A surface that mixes alanines with long, charged side chains poses a chemical problem for a binder. Alanine offers little area to grip, while arginine, lysine and glutamate are costly to strip of water unless they find a polar partner. The target here, an XRE family transcriptional regulator, was rich in both kinds of residue, and the binder was a nanobody (VHH) of 126 residues. None of these nanobodies was made or assayed, so every structure and binding effect is a computed prediction.

Target sequence: MTLSEFFKSATPDERHRLAAACETSSEYLRHCVAKRRKPSPELARKLCAAEPRFTLAELRPDLWAYNSPNEASS

Starting nanobody: QVQLQESGGGLVMTGGSLRLSCAVSGRTSGLALVAWFRQAPGKEREFVSGMGWVFGTTYSADSVKDRFTISRDKTKNTVYLQMNSLKPEDTAVYYCAAVTPSGFPGRTRPSDYQYWGQGTQVTVSS

The two are predicted to dock like this:
Amino acid sequence: MTLSEFFKSATPDERHRLAAACETSSEYLRHCVAKRRKPSPELARKLCAAEPRFTLAELRPDLWAYNSPNEASS
Amino acid sequence: QVQLQESGGGLVMTGGSLRLSCAVSGRTSGLALVAWFRQAPGKEREFVSGMGWVFGTTYSADSVKDRFTISRDKTKNTVYLQMNSLKPEDTAVYYCAAVTPSGFPGRTRPSDYQYWGQGTQVTVSS
Repeated sequence: MTLSEFFKSATPDERHRLAAACETSSEYLRHCVAKRRKPSPELARKLCAAEPRFTLAELRPDLWAYNSPNEASS
Repeated sequence: QVQLQESGGGLVMTGGSLRLSCAVSGRTSGLALVAWFRQAPGKEREFVSGMGWVFGTTYSADSVKDRFTISRDKTKNTVYLQMNSLKPEDTAVYYCAAVTPSGFPGRTRPSDYQYWGQGTQVTVSS
């Protein structure tokens, strides 16, 4: 699941709760959706930790290969 | 800080059902995951089932995914483990665990979790 896919269905409250869990702001996440920013490697990991539907490969395909699943499957 | 308290353990016959509860209190707004682990006598603590705190996405060990269901009461910061078709090999102390985001630890190892309850005993007799 990508941030863009998440934002398509997420309410403002859901966006705020995700941002709070990741120690960031919903506005910063919106900039990532708008592709003005890429989530840092640390933020990508926090997103995956907070929501099991996210994958590192989908959040930062430039940094992670698609054959490296999240540790949630192990 | 976050505090976890399990309840609902007890003695049950093979094939029976039991529901465990985990009351989550304290500063819960930053939690990422809540999960159930279990430890049988002489064995290491093993992952059972977990849930994303923000949206309730669940994940379970293959050995229990057909019989155990994790759920949450959104009005009471309480996480449940519904255990059906219980077997003697399910006998263990069951622990509730939680973690805040601190990078991307795994989700299925005890070392991935910061906060732990005291445990509740489940005994399945034949």

Residues are numbered sequentially along each chain, without an antibody numbering scheme. Each round altered the best design so far, called the reference, and was compared with it. The first reference was the starting nanobody, which had no reliable modelled position on the target.

## Round 1: T57→R/R107→I

T57 in CDR2 gained a positive charge and R107 in CDR3 lost one; neither had known contacts. The variant was predicted to bind more weakly and was dropped. Its position also remained uncertain, leaving no structural explanation.

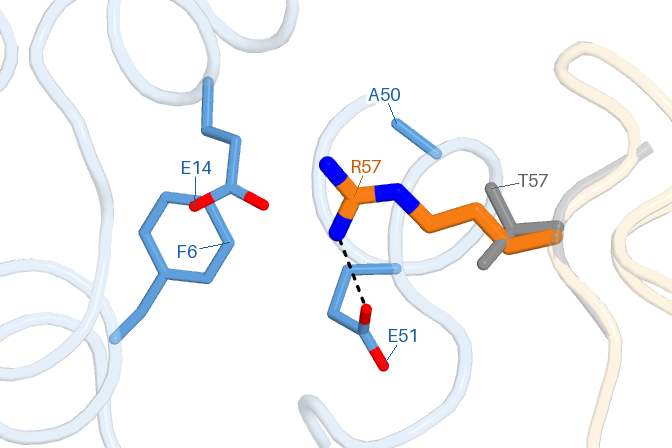
T57→R with target F6, E14, A50 and E51, the old binder overlaid on the new pose; in close-ups the old side chain is gray, the new one orange and target residues blue. Throughout, dashed lines are the polar contacts of just the one model drawn; the description keeps to bonds found in a majority of the models.

## Round 2: F104→Q

A polar amide replaced the aromatic ring of F104, a CDR3 residue with no established partner. Predicted binding weakened. Glutamine offers less nonpolar surface, but without a dependable model of the complex this could not be identified as the cause.

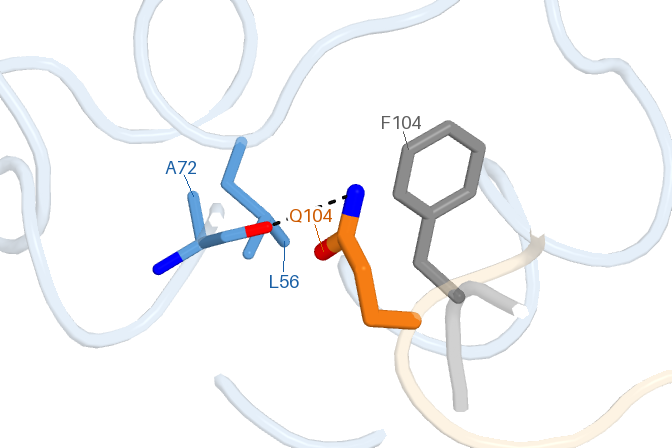
F104→Q with target L56 and A72, the old binder overlaid on the new pose.

## Round 3: L33→D/R107→S

Changing L33 in CDR1 and R107 in CDR3, both without defined contacts, made the nanobody more negative. It was predicted to bind more weakly. No clear interface emerged, and the effects of the two changes could not be separated.

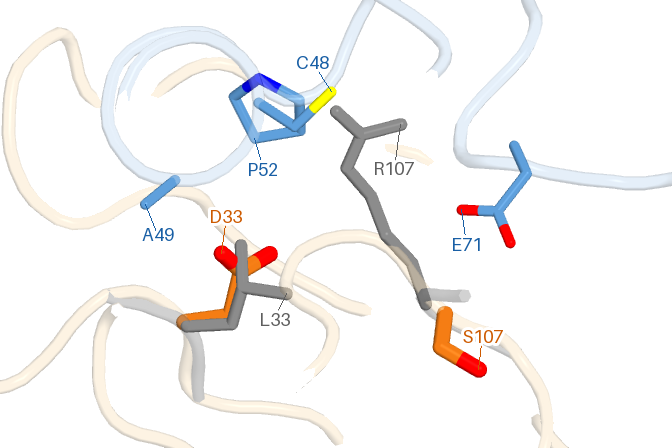
L33→D/R107→S with target C48, A49, P52 and E71, the old binder overlaid on the new pose.

## Round 4: Y59→R/F104→W

Y59 in CDR2 became a cation and F104 a larger aromatic, with the partners of both unknown. Weaker binding was again predicted. Even the broad ring of tryptophan did not settle the nanobody on one site.

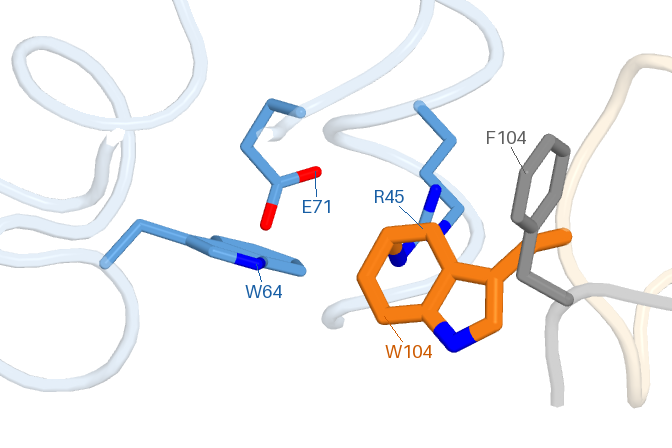
F104→W with target R45, W64 and E71, the old binder overlaid on the new pose.

## Round 5: R107→S

This time R107, still with no assigned contact, was shortened to serine alone. The design was predicted to bind more weakly. This change could therefore have contributed to the loss in round 3, though the unresolved complex did not show how.

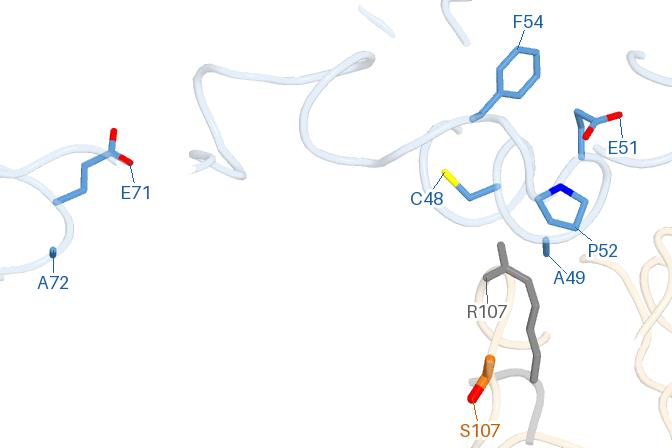
R107→S with target residues including C48, A49, E51 and P52.

## Round 6: T108→D

Aspartate placed a negative charge at T108, another CDR3 residue of unknown role. Modelled binding became weaker, and the nanobody's placement stayed too doubtful to reveal any repulsion.

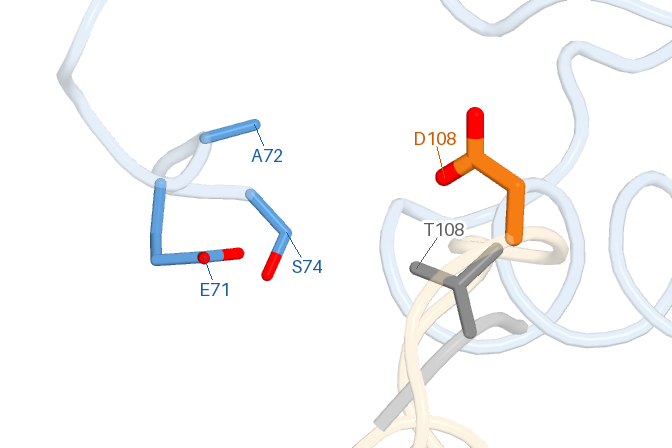
T108→D with target E71, A72 and S74.

## Round 7: L31→V

L31 in CDR1, which had no identifiable partner, became a shorter, branched hydrophobic residue. Conservative as it was, the change gave weaker predicted binding. There were no trustworthy contacts to account for it.

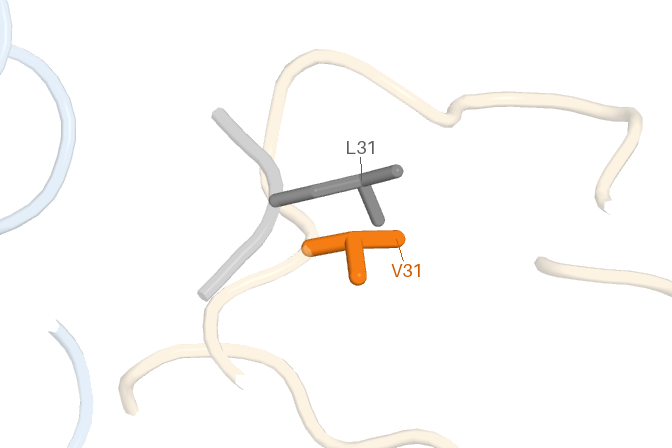
L31→V, with no target residue close enough to be drawn.

## Round 8: P101→I/R107→Y

Two CDR3 residues without known contacts, P101 and R107, became isoleucine and tyrosine. Predicted binding was about unchanged, so the reference stayed. The binding site was still undefined, and the changes might have been individually neutral or might have cancelled.

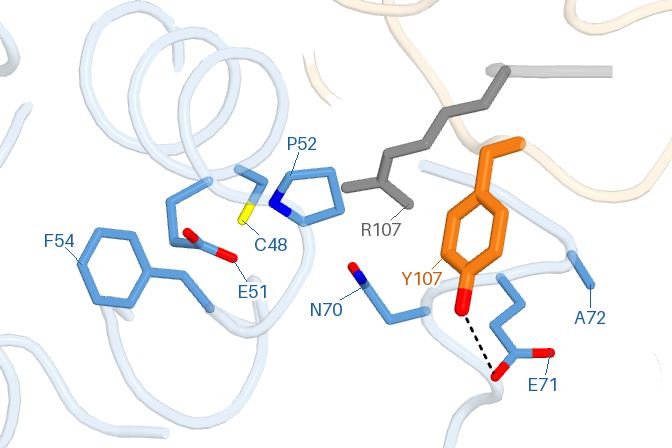
R107→Y with target residues including C48, E51, P52 and F54.

## Round 9: F55→N/R107→M

F55 in CDR2 became small and polar, while R107 became uncharged methionine; neither had yet been placed against the target. This pair was predicted to bind more weakly. Losing an aromatic ring may have mattered, but no firm interface was available to support that idea.

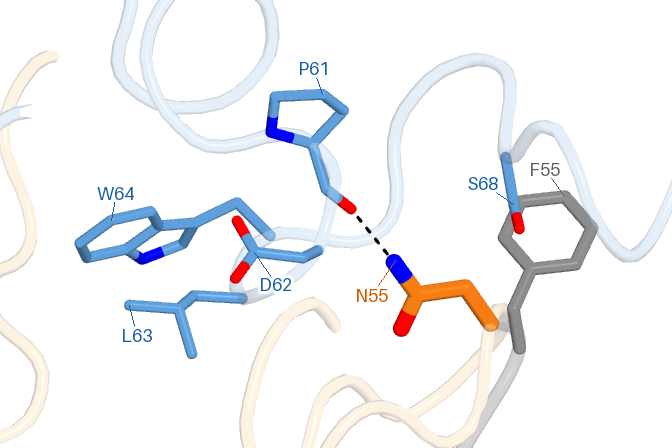
F55→N with target P61, D62, L63, W64 and S68, the old binder overlaid on the new pose.

## Round 10: T57→N/R107→L

The positions from round 1, their partners still unknown, received asparagine and leucine. The prediction was for weaker binding. The complex remained ill defined and offered no reason.

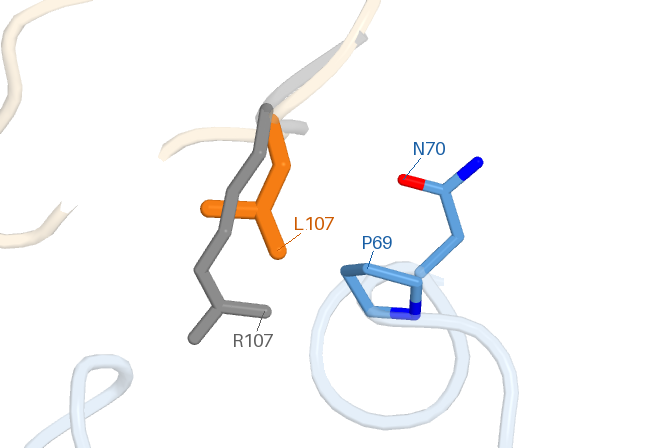
R107→L with target P69 and N70, the old binder overlaid on the new pose.

## Round 11: F104→I/R107→Y

Tyrosine at 107 was now paired with isoleucine at 104, again replacing residues with no assignable contacts. The nanobody was predicted to bind more weakly and found no definite site. The contrast with round 8 could have reflected either the loss of F104 or the absence of P101→I.

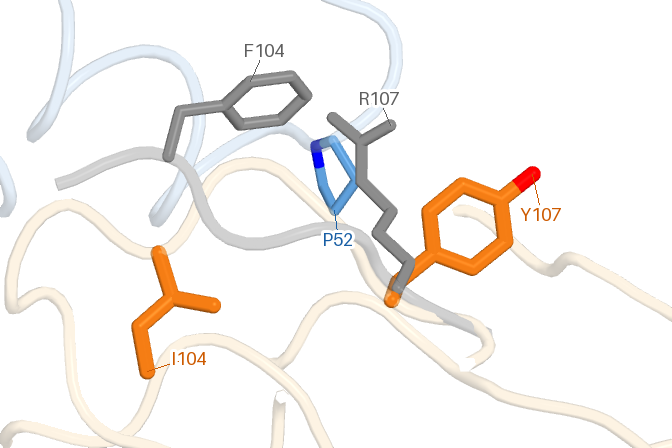
F104→I/R107→Y with target P52.

## Round 12: G52→Y/P101→V

G52 in CDR2 acquired an aromatic side chain, and P101 in CDR3 became valine. Neither original residue had an established contact. The variant was predicted to bind far more tightly and became the reference.

For the first time, the nanobody took up a well-defined position. Its Y52 lay against target P52, and its V101 against target A21, K46 and A49. A tyrosine face suits a proline ring, while compact valine can fit among alanine methyl groups and the hydrocarbon stem of lysine. Removing glycine and proline may also have reshaped the loops. Both new contacts were plausible sources of the gain, but neither change was tested alone.

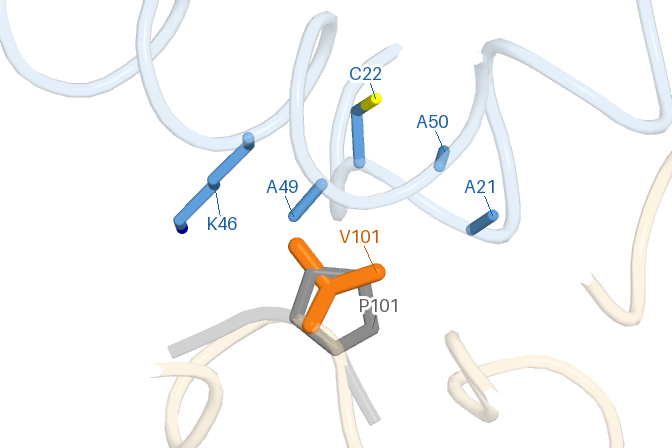
P101→V with target A21, C22, K46, A49 and A50.

## Round 13: F104→Q

Glutamine was tried again at F104, whose ring now rested on target A49. Predicted binding was far weaker, and the change was discarded. The nanobody no longer held a definite position, suggesting that this particular reference depended on the ring for support.

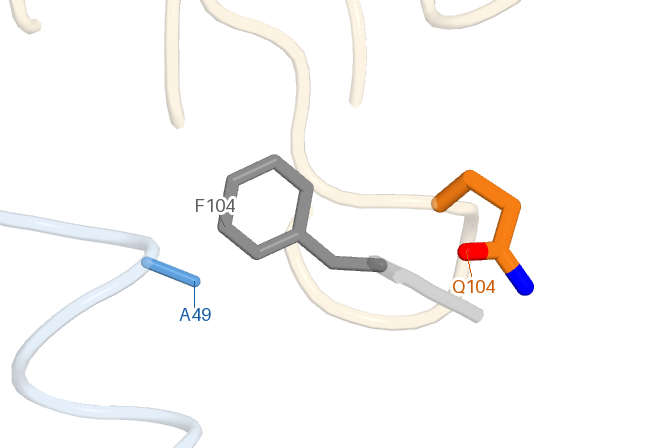
F104→Q with target A49.

## Round 14: S102→A/T108→G

Two CDR3 side chains were trimmed: S102, which grazed target E23, and T108, which had no lasting contact with the target. The resulting design was predicted to bind more tightly, and both changes were carried forward.

A102 still only brushed E23 and G108 made no regular contact, but the binder's V101 gained packing against target A50. One possible reading is that the smaller residues let CDR3 seat better, although their separate contributions were unknown.

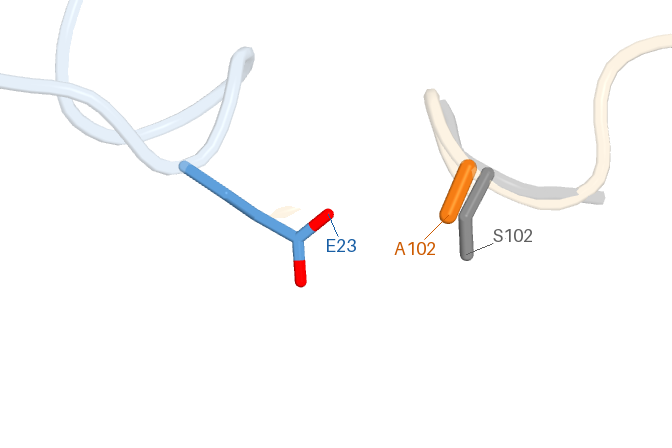
S102→A with target E23.

## Round 15: G30→S/F104→Y

Hydroxyl-bearing residues replaced G30 in CDR1, at the edge of target A21, and F104, on target A49. Binding was predicted to stay about the same, and the reference was retained. S30 remained peripheral and Y104 covered A49 as phenylalanine had, so the hydroxyls apparently added little.

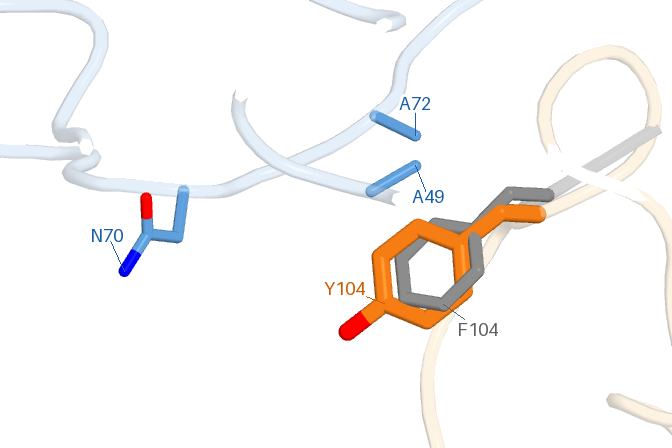
F104→Y with target A49, N70 and A72.

## Round 16: P105→R

Arginine replaced P105, a CDR3 residue that did not consistently touch the target. Tighter binding was predicted, making this the new reference. R105 had no persistent partner either, so contacts did not explain the gain. Freeing the backbone from proline's constraint or adding positive charge might have helped indirectly.

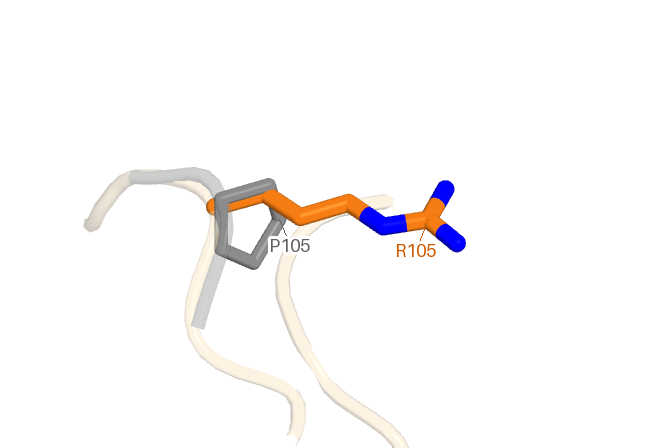
P105→R, with no target residue close enough to be drawn.

## Round 17: F104→Q

F104 still lay on target A49 when glutamine was introduced into the updated CDR3. Predicted binding hardly differed, and F104 was kept.

Q104 preserved the packing on A49, and the binder's backbone at 101, 102 and 104 formed hydrogen bonds to target R45. Backbone carbonyls are natural partners for arginine, and these bonds may have offset the lost ring. The same change had been very costly in round 13, before A102, R105 and G108 were present, so its effect appeared to depend on the surrounding loop.

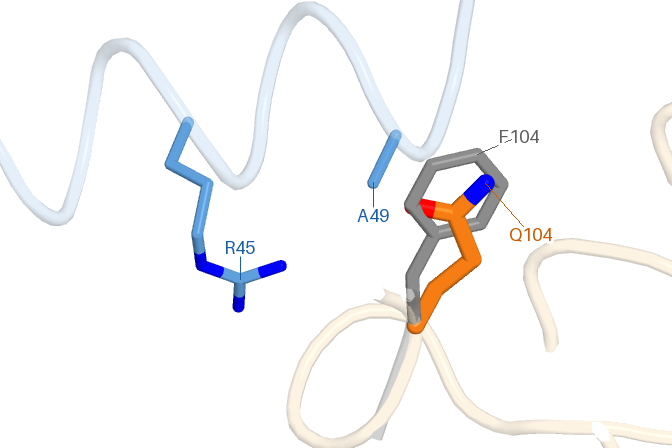
F104→Q with target R45 and A49.

## Round 18: S29→I/F104→Q

Glutamine in place of the ring on target A49 was combined with isoleucine at S29, a CDR1 residue that skimmed target A20 and A21. The variant was predicted to bind about as tightly as the reference and was not adopted.

I29 packed against A20, Q104 stayed on A49, and the three backbone hydrogen bonds to R45 reappeared. However, the binder's Y52 lost a contact it had with A49, so the gains may have been balanced by losses.

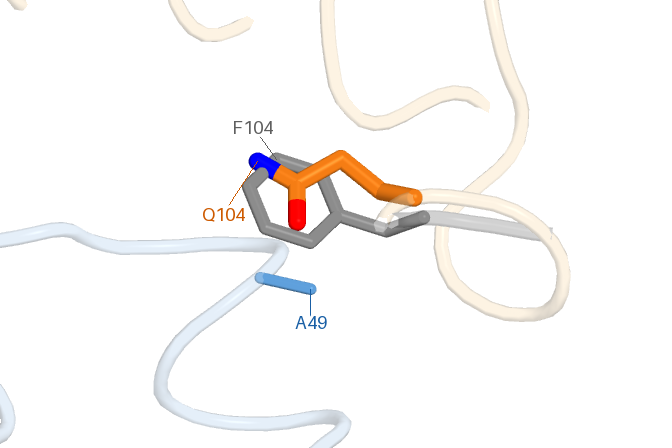
F104→Q with target A49.

## Round 19: G30→H/V54→L

Histidine replaced G30, which made only a glancing contact with target A21. Leucine replaced V54 in CDR2, which packed on target R17 and hydrogen-bonded to it through the binder's backbone. No appreciable change in binding was predicted, and the reference stood.

H30 formed a hydrogen bond to the backbone of target A20 and leaned on E23. L54 kept both interactions with R17 and reached target L18 and A21, while V101 added target C22. The cost of ordering and desolvating larger side chains may have consumed the benefit of these extra contacts.

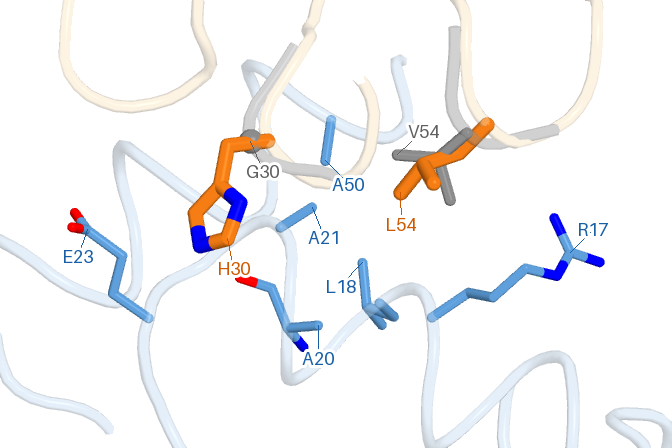
G30→H/V54→L with target R17, L18, A20, A21, E23 and A50.

## The final design

The best design overall was the reference from round 16, carrying G52→Y/P101→V/S102→A/P105→R/T108→G. It had a well-defined modelled interface and was predicted to bind far more tightly than the starting nanobody.

Final nanobody: QVQLQESGGGLVMTGGSLRLSCAVSGRTSGLALVAWFRQAPGKEREFVSGMYWVFGTTYSADSVKDRFTISRDKTKNTVYLQMNSLKPEDTAVYYCAAVTVAGFRGRGRPSDYQYWGQGTQVTVSS

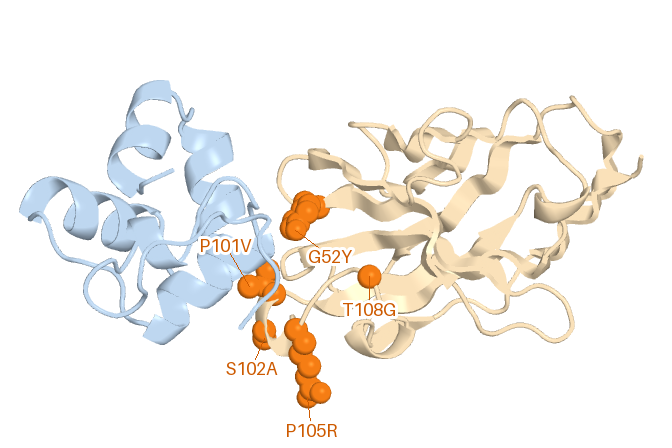
The final complex, with the target pale blue, the binder pale orange and side chains that differ from the start as orange spheres.

## What the target asks of a binder

The predictions favored mostly nonpolar coverage of two helical stretches and the adjoining loop, supplied by CDR2 and CDR3. In CDR2, this meant an aromatic residue at 52 over target A49 and P52, with T57 also meeting P52. Position 54 suited an aliphatic side chain against target R17, supported by a backbone hydrogen bond. The ring of F55 spanned target F6, E14, R17, L18 and E51, although it was never varied alone.

In CDR3, the predictions favored a compact hydrophobic residue at 101, among target A21, K46 and A50, and a side chain at 104 able to cover A49. Phenylalanine served there, and tyrosine appeared comparable. Small residues at 102 and 108, taken as a pair, and arginine at 105 improved predicted binding while making little or no contact themselves.

The chief change to avoid was removing the ring at 104 from a loop that did not compensate for it: glutamine was tolerated only in the later CDR3, where the backbone engaged target R45. In the starting background, no design lacking R107 improved, and L31→V and T108→D were each unfavorable. Larger residues at 29, 30 and 54, in the combinations tried, added contacts without tightening predicted binding.